Researcher: The target is a DUF4279 domain-containing protein from Sphingomonadaceae, possibly just one domain of it: MNDIPECKVSLWIVGDTLNPDELAEWLGCAPAYQARKGDTYYTDEGEEMVASTGRFQLTTGWHTGKPLERLIGELLDRVPDDAALWDRINTSLSGDVFCGLIMGGANEETKLSTDTLQALACRGLSLHLDIYDSADGPIS
The starting binder is a nanobody: EVQLVESGGGLVQAGGSLRLSCAASGSIGSNYELGWYRQAPGKQRVVVASIYGDGFIDYSNSVKGRFTISRDNAKNTVYLQMNSLKPEDTAVYYCWLHLELRGDYWGQGTQVTVSS

Predicted starting complex, target first:
Amino acid sequence: MNDIPECKVSLWIVGDTLNPDELAEWLGCAPAYQARKGDTYYTDEGEEMVASTGRFQLTTGWHTGKPLERLIGELLDRVPDDAALWDRINTSLSGDVFCGLIMGGANEETKLSTDTLQALACRGLSLHLDIYDSADGPIS
Amino acid sequence: EVQLVESGGGLVQAGGSLRLSCAASGSIGSNYELGWYRQAPGKQRVVVASIYGDGFIDYSNSVKGRFTISRDNAKNTVYLQMNSLKPEDTAVYYCWLHLELRGDYWGQGTQVTVSS
Repeated sequence: MNDIPECKVSLWIVGDTLNPDELAEWLGCAPAYQARKGDTYYTDEGEEMVASTGRFQLTTGWHTGKPLERLIGELLDRVPDDAALWDRINTSLSGDVFCGLIMGGANEETKLSTDTLQALACRGLSLHLDIYDSADGPIS
Repeated sequence: EVQLVESGGGLVQAGGSLRLSCAASGSIGSNYELGWYRQAPGKQRVVVASIYGDGFIDYSNSVKGRFTISRDNAKNTVYLQMNSLKPEDTAVYYCWLHLELRGDYWGQGTQVTVSS
């Protein structure tokens, strides 16, 4: 198989009304990153910043040699598939599955099964692909 | 090679406005952070405003309500509209790009001087 060699998958849920503690409870998981609109936080240099919108992230991080579909499956297994829950989330928030892909060469492929596409669709999640050329990717 | 070029700095009286521009060249994808930092005389370089890859915008509390960051994707350019400028905004302003796994890129900086 000529699979894409490096992939990262992240779930982002965003919106001005997002309550991160409530969303973590609904999803049954702890986020990698969270903020409520208006939260203040400090940089390492001590600058006080203000979050402009609510956000909640799960991520696999970057993986070498693991297919995109497997990473999507692992990510989605960490959250419910309950349609009523996702309808409630999607009423005021928006969800996106972001996939970072680093090509290893000029001609590579990946396949998403009908089961994976259904898992995204039943949750109302968009699929966003960010594809890097091997020469211009984030890894040097 | 990613390159960042700032423009729009200058001398302005307190209460005035300036608009900074930063054009990014090279292949940077869509999942990157862009922003503005500033360094006042004798101080550390600190963040002013940033746009995360998903479009989230955060501001330093010191400029919130006065400064606005925006992006023109067609031109691969980020802007900083600075209104109600104060003498304490006097600094060198740096365009900043963060690419996951490749790290930070900086422009050469543009001077903003706010006179009383």
Where does it sit?

Modeller: Mostly on strands, across target residues 47 to 55 and a surface including Trp12, Phe98 and Asp130. Numbering is sequential along each chain, with no antibody scheme. All structures and outcomes here are computed, not measured.

Researcher: Tell me plainly whether N31D helps or harms predicted binding.

Modeller: Neither, really. In CDR1, aspartate keeps asparagine's contact with target Phe98 and adds a salt bridge to Lys8. Lost CDR2 contacts may offset that. The starting design remains the current lead.

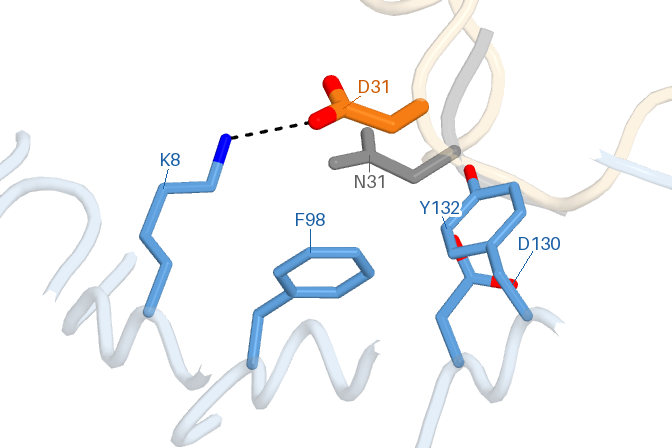
N31D near target Lys8, Phe98 and Asp130, with the old side chain gray, the new one orange and target residues blue. These views use one predicted model apiece and draw its polar contacts as dashes; only those that persist from model to model count as bonds in the text.

Researcher: Does F56Y compromise recognition of the target?

Modeller: Yes, predicted recognition suffers. In CDR2, phenylalanine lies against target Trp12, Val14, Thr53 and Arg55, while tyrosine keeps only the last two. Its hydroxyl may suit this partly greasy spot poorly.

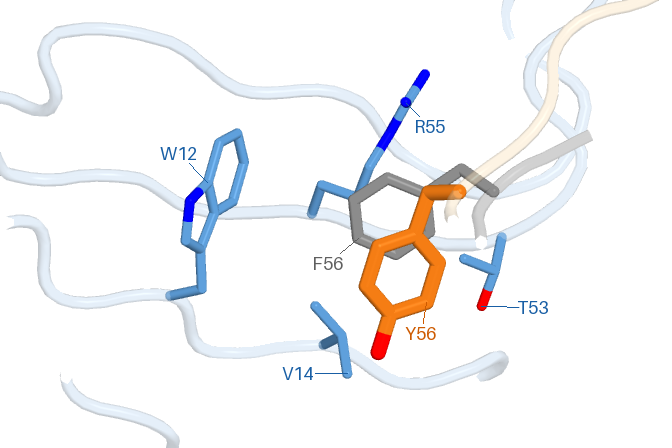
F56Y with target Trp12, Val14, Thr53 and Arg55.

Researcher: In the model, does S27G+S30T+L101P tighten or loosen the complex?

Modeller: It tightens it, and this mutant becomes the current lead. Binder Thr30 trades serine's side-chain hydrogen bond to target Asp130 for packing against Phe98 and His128. In CDR3, Pro101 keeps target Trp62 and exchanges Pro138 for Ile102. Binder Gly27 makes no lasting contact. The pose also shifts, so no single swap gets the credit.

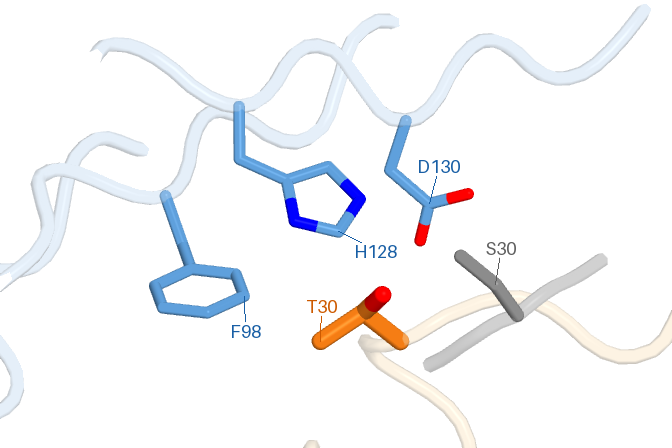
S30T with target Phe98, His128 and Asp130.

Researcher: Is L99Y+P101L+Y105G predicted to bind more strongly?

Modeller: No, it appears to bind more weakly. Binder Tyr99 reaches beyond target Tyr132 to Gly137 and Pro138, but Leu101 loses target Ile102, and Gly105 gives up a hydrogen bond to the target's Gly137 backbone. These CDR3 effects can't be separated.

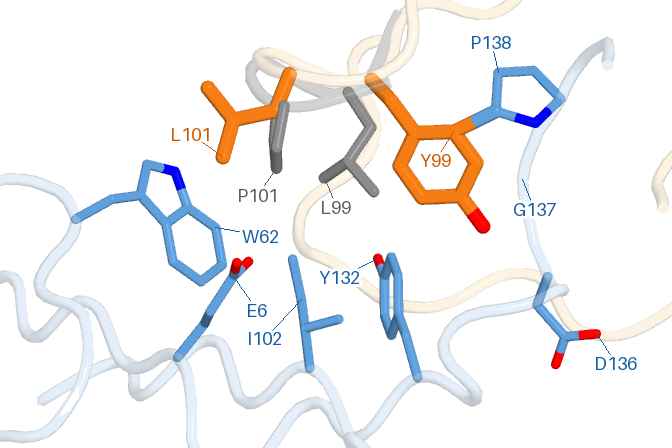
L99Y+P101L near target Trp62, Ile102, Tyr132 and Pro138.

Researcher: Is D58A likely to make the binder stickier?

Modeller: Yes, it is predicted to be stickier, and becomes the current lead. This CDR2 aspartate has a hydrogen bond to target Tyr41 and a salt bridge to Arg55, whereas alanine only grazes the area. Perhaps those bonds don't repay the cost of stripping water from the charge. Binder Tyr52 also gains packing against target Arg55.

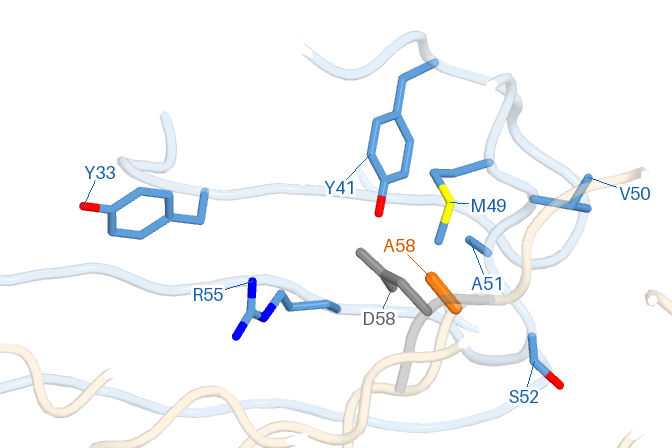
D58A with target Tyr41, Met49, Val50 and Arg55.

Researcher: Does N31D help or harm predicted binding in this background?

Modeller: Neither, so it is left out. Binder Asp31 gains target Lys8 and Trp12 but loses its backbone bond to Asp130. Binder Glu100 loses its own salt bridge to that lysine, suggesting the target merely changes partners.

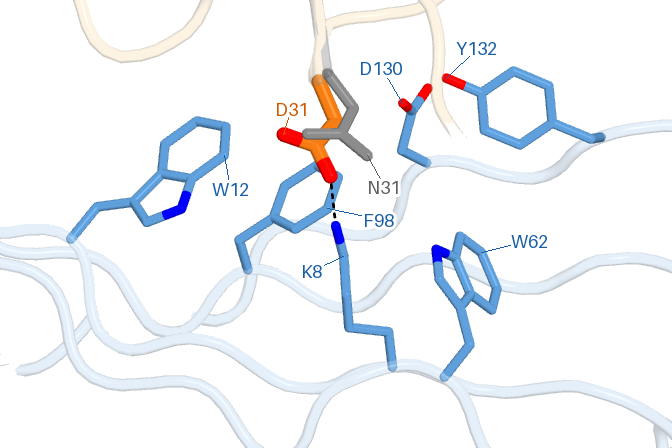
N31D with target Lys8, Trp12, Phe98 and Asp130.

Researcher: Does G27S compromise recognition?

Modeller: No, predicted recognition is unaffected. Neither residue holds a contact with the target from this CDR1 position. Glycine stays.

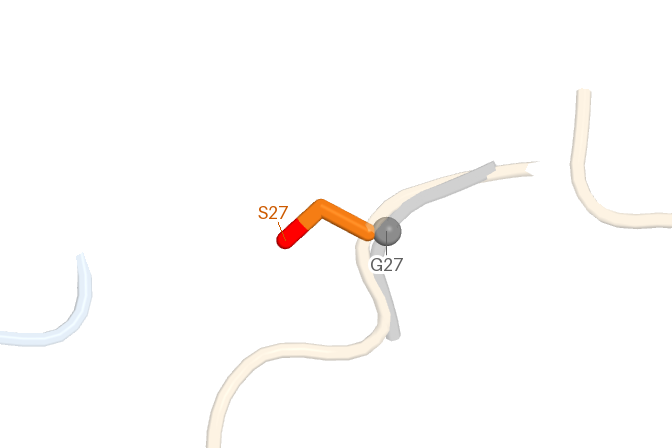
G27S, with no target residue near enough to draw.

Researcher: Does T30L+Y52L+Y59F tighten or loosen the modelled complex?

Modeller: It loosens it. Binder Leu30 gains target Phe98 but cannot make threonine's hydrogen bond to His128. Binder Leu52 only brushes target Arg55, where tyrosine packs, while Phe59 preserves its position's contacts. Either loss could matter.

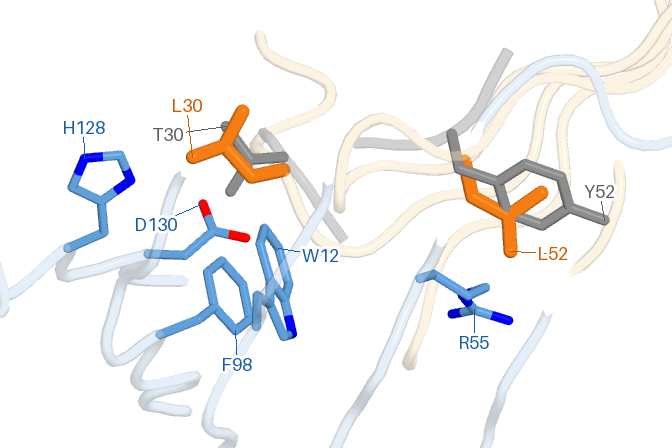
T30L+Y52L near target Arg55, Phe98 and His128.

Researcher: Is T30N+D54K+I57K predicted to bind more strongly?

Modeller: No, it appears to bind far more weakly. Binder Asp54 touches target Trp12 and Val14 and bonds to Arg55 and Gln57. Lysine abandons all four for Asp96 and Phe98. Binder Asn30 loses target His128, and Lys57 loses packing against target Ser52. Reversing a charge beside an arginine is a plausible culprit, though it isn't isolated.

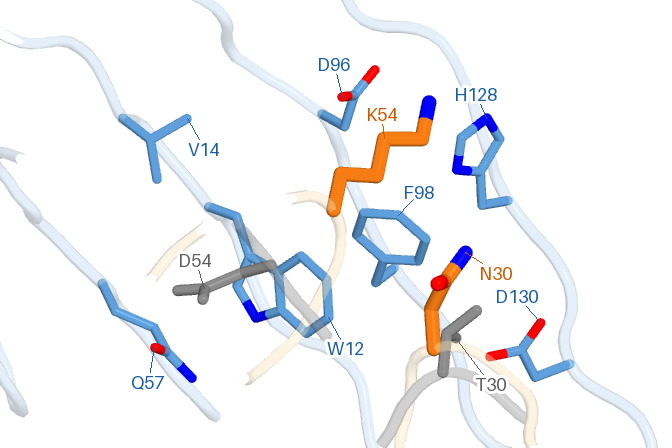
D54K+T30N near target Trp12, Gln57, Asp96 and His128.

Researcher: Is R102K likely to be stickier?

Modeller: No, likely unchanged in the model. Lysine trades this CDR3 arginine's salt bridge with target Asp136 for packing against Tyr132, so the bridge seems dispensable. Arginine stays.

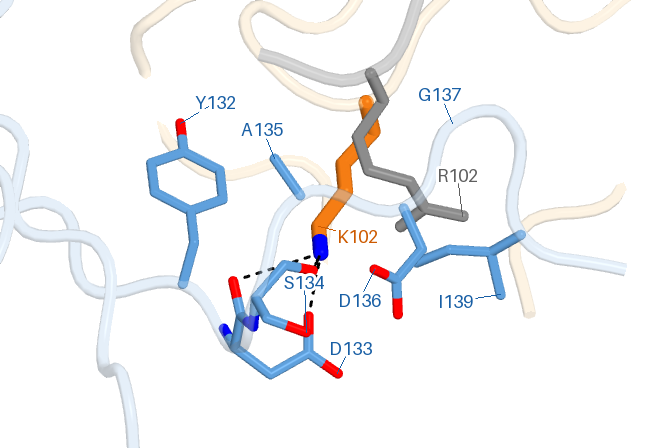
R102K with target Tyr132, Asp136 and Gly137.

Researcher: Plainly, does T30S+A58D+P101L help or harm predicted binding?

Modeller: It harms it greatly. Binder Ser30 loses target His128, and Leu101 moves from target Tyr132 and Gly137 to Trp62 and Ile102. Binder Asp58 recovers its bonds to target Tyr41 and Arg55, but Tyr52 loses that arginine. This fits the earlier preference for alanine, without proving it the cause.

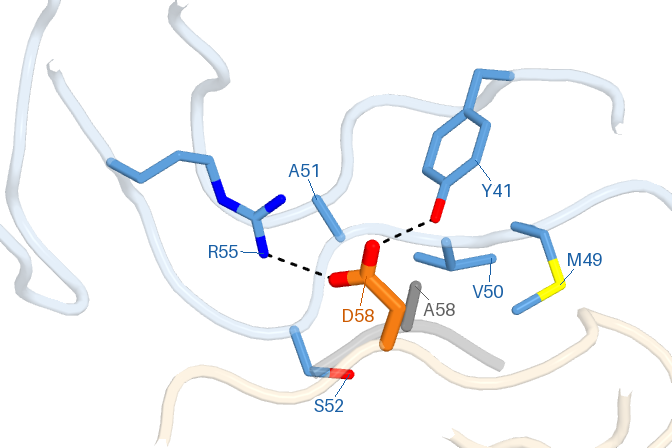
A58D with target Tyr41, Val50 and Arg55.

Researcher: Does G55A+F56Y+P101A compromise recognition?

Modeller: Yes, severely, in the prediction. Binder Tyr56 gains target Trp12 but loses Ala35, Ala51 and Thr53. Binder Ala55, like glycine, scarcely reaches the target, and Ala101 exchanges target Gly137 for Ile102. The tyrosine is suspect, having fared poorly alone.

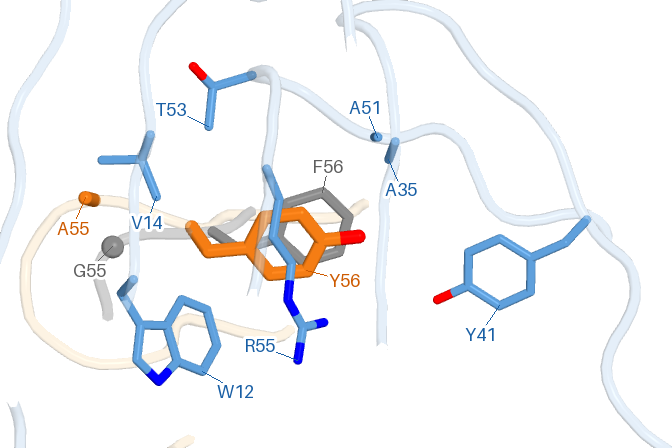
F56Y+G55A near target Trp12, Ala35, Ala51 and Arg55.

Researcher: Does F56R tighten or loosen the modelled complex?

Modeller: It loosens it drastically, and no reliable pose emerges, so the new contacts are unknown. Binder Phe56 rests against target Ala35, Ala51, Thr53 and Arg55. Arginine would remove the ring and presumably put like charges together.

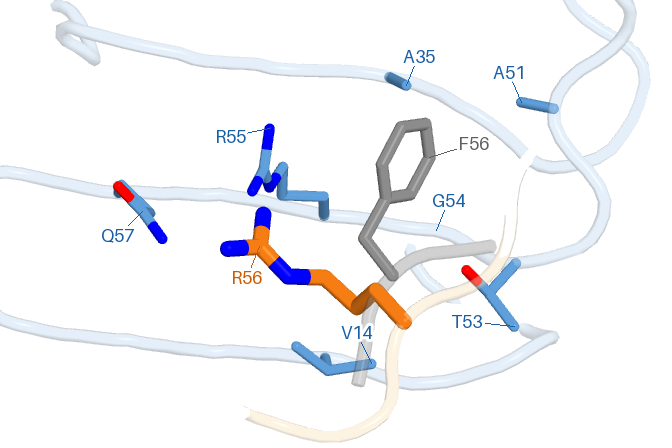
F56R laid onto the earlier design's pose, near target Ala35, Ala51, Thr53 and Arg55.

Researcher: Is I57G predicted to bind more strongly?

Modeller: No, it appears weaker. Glycine still pairs with the backbone of target Ser52, but loses isoleucine's packing there and the bond to Thr53. A branched side chain may also hold this CDR2 segment extended, where glycine lets it flex.

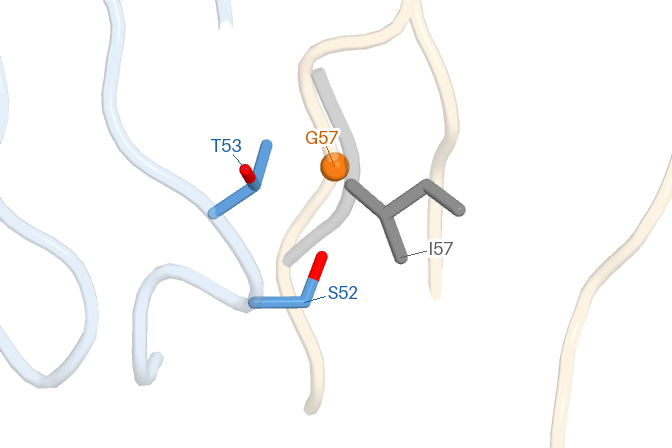
I57G with target Ser52 and Thr53.

Researcher: Is R102Y likely to be stickier?

Modeller: No, the prediction is about level. Tyrosine replaces the bridge to target Asp136 with packing against Tyr132, Gly137 and Pro138 and a hydrogen bond to the Asp133 backbone. The position seems tolerant, and arginine stays.

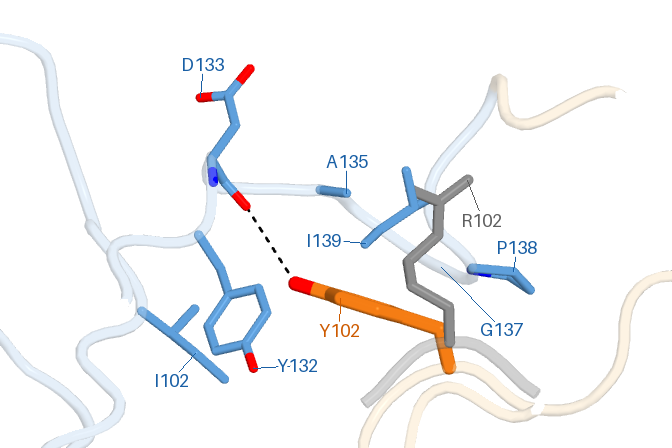
R102Y with target Tyr132, Asp133, Gly137 and Pro138.

Researcher: Does G55E+P101S+G103R help or harm predicted binding?

Modeller: It harms it badly. Binder Glu55 reaches target Val14 but brings a negative charge near Asp96. Binder Ser101 loses proline's contacts, and Arg103 only skims the target's tail. Repulsion and lost packing may both contribute.

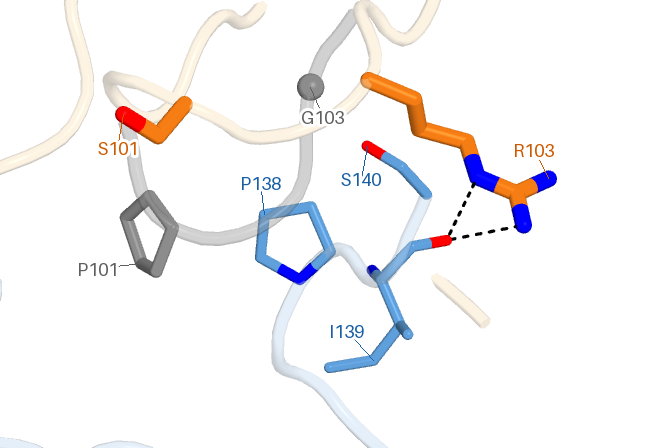
P101S+G103R near target Pro138, Ile139 and Ser140, with the old binder laid onto the new pose.

Researcher: Does P101L on its own compromise recognition?

Modeller: No, predicted recognition improves, making this the current lead. Proline touches target Tyr132 and Gly137, whereas leucine spans Trp62, Ile102, Tyr132 and Pro138, apparently filling that hydrophobic patch better. The earlier setbacks involving this swap probably reflect its companions or background.

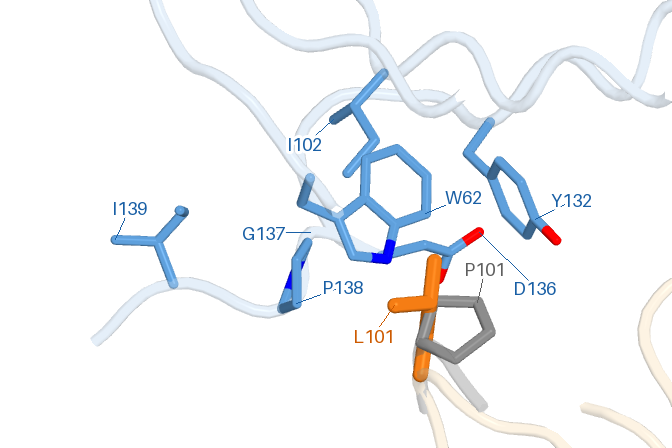
P101L with target Trp62, Ile102, Tyr132 and Pro138.

Researcher: Which design is best overall?

Modeller: That one, which amounts to S27G+S30T+D58A. It is predicted to bind far better than the start, with a confidently modelled interface: EVQLVESGGGLVQAGGSLRLSCAASGGIGTNYELGWYRQAPGKQRVVVASIYGDGFIAYSNSVKGRFTISRDNAKNTVYLQMNSLKPEDTAVYYCWLHLELRGDYWGQGTQVTVSS

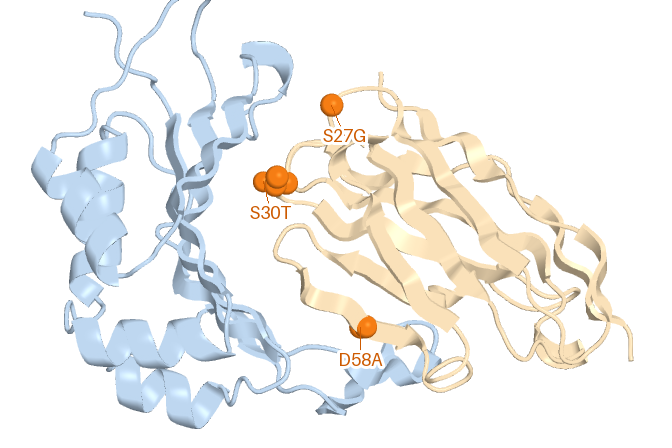
The final complex, with the target pale blue, the binder pale orange and side chains differing from the start as orange spheres.

Researcher: What does this target want from a binder?

Modeller: The predictions favor a CDR2 that pairs backbones with target Val50 and Ser52, with branched isoleucine at binder position 57, phenylalanine at 56 and small, neutral alanine at 58. They favor leucine at binder position 101 for the hydrophobic patch. Binder Thr30 against target His128, and Tyr52 and Asp54 against target Arg55, look worth keeping, though those positions change only in combinations. Binder framework residues 60 to 62 bond to target Glu47 and Glu48 but are untested.

Binder positions 27, 31 and 102 tolerate the swaps tried. The predictions argue against tyrosine or arginine at 56, glycine at 57, aspartate at 58 and, less certainly, lysine at 54 or glutamate at 55. An extra salt bridge is not by itself a sign of better predicted binding.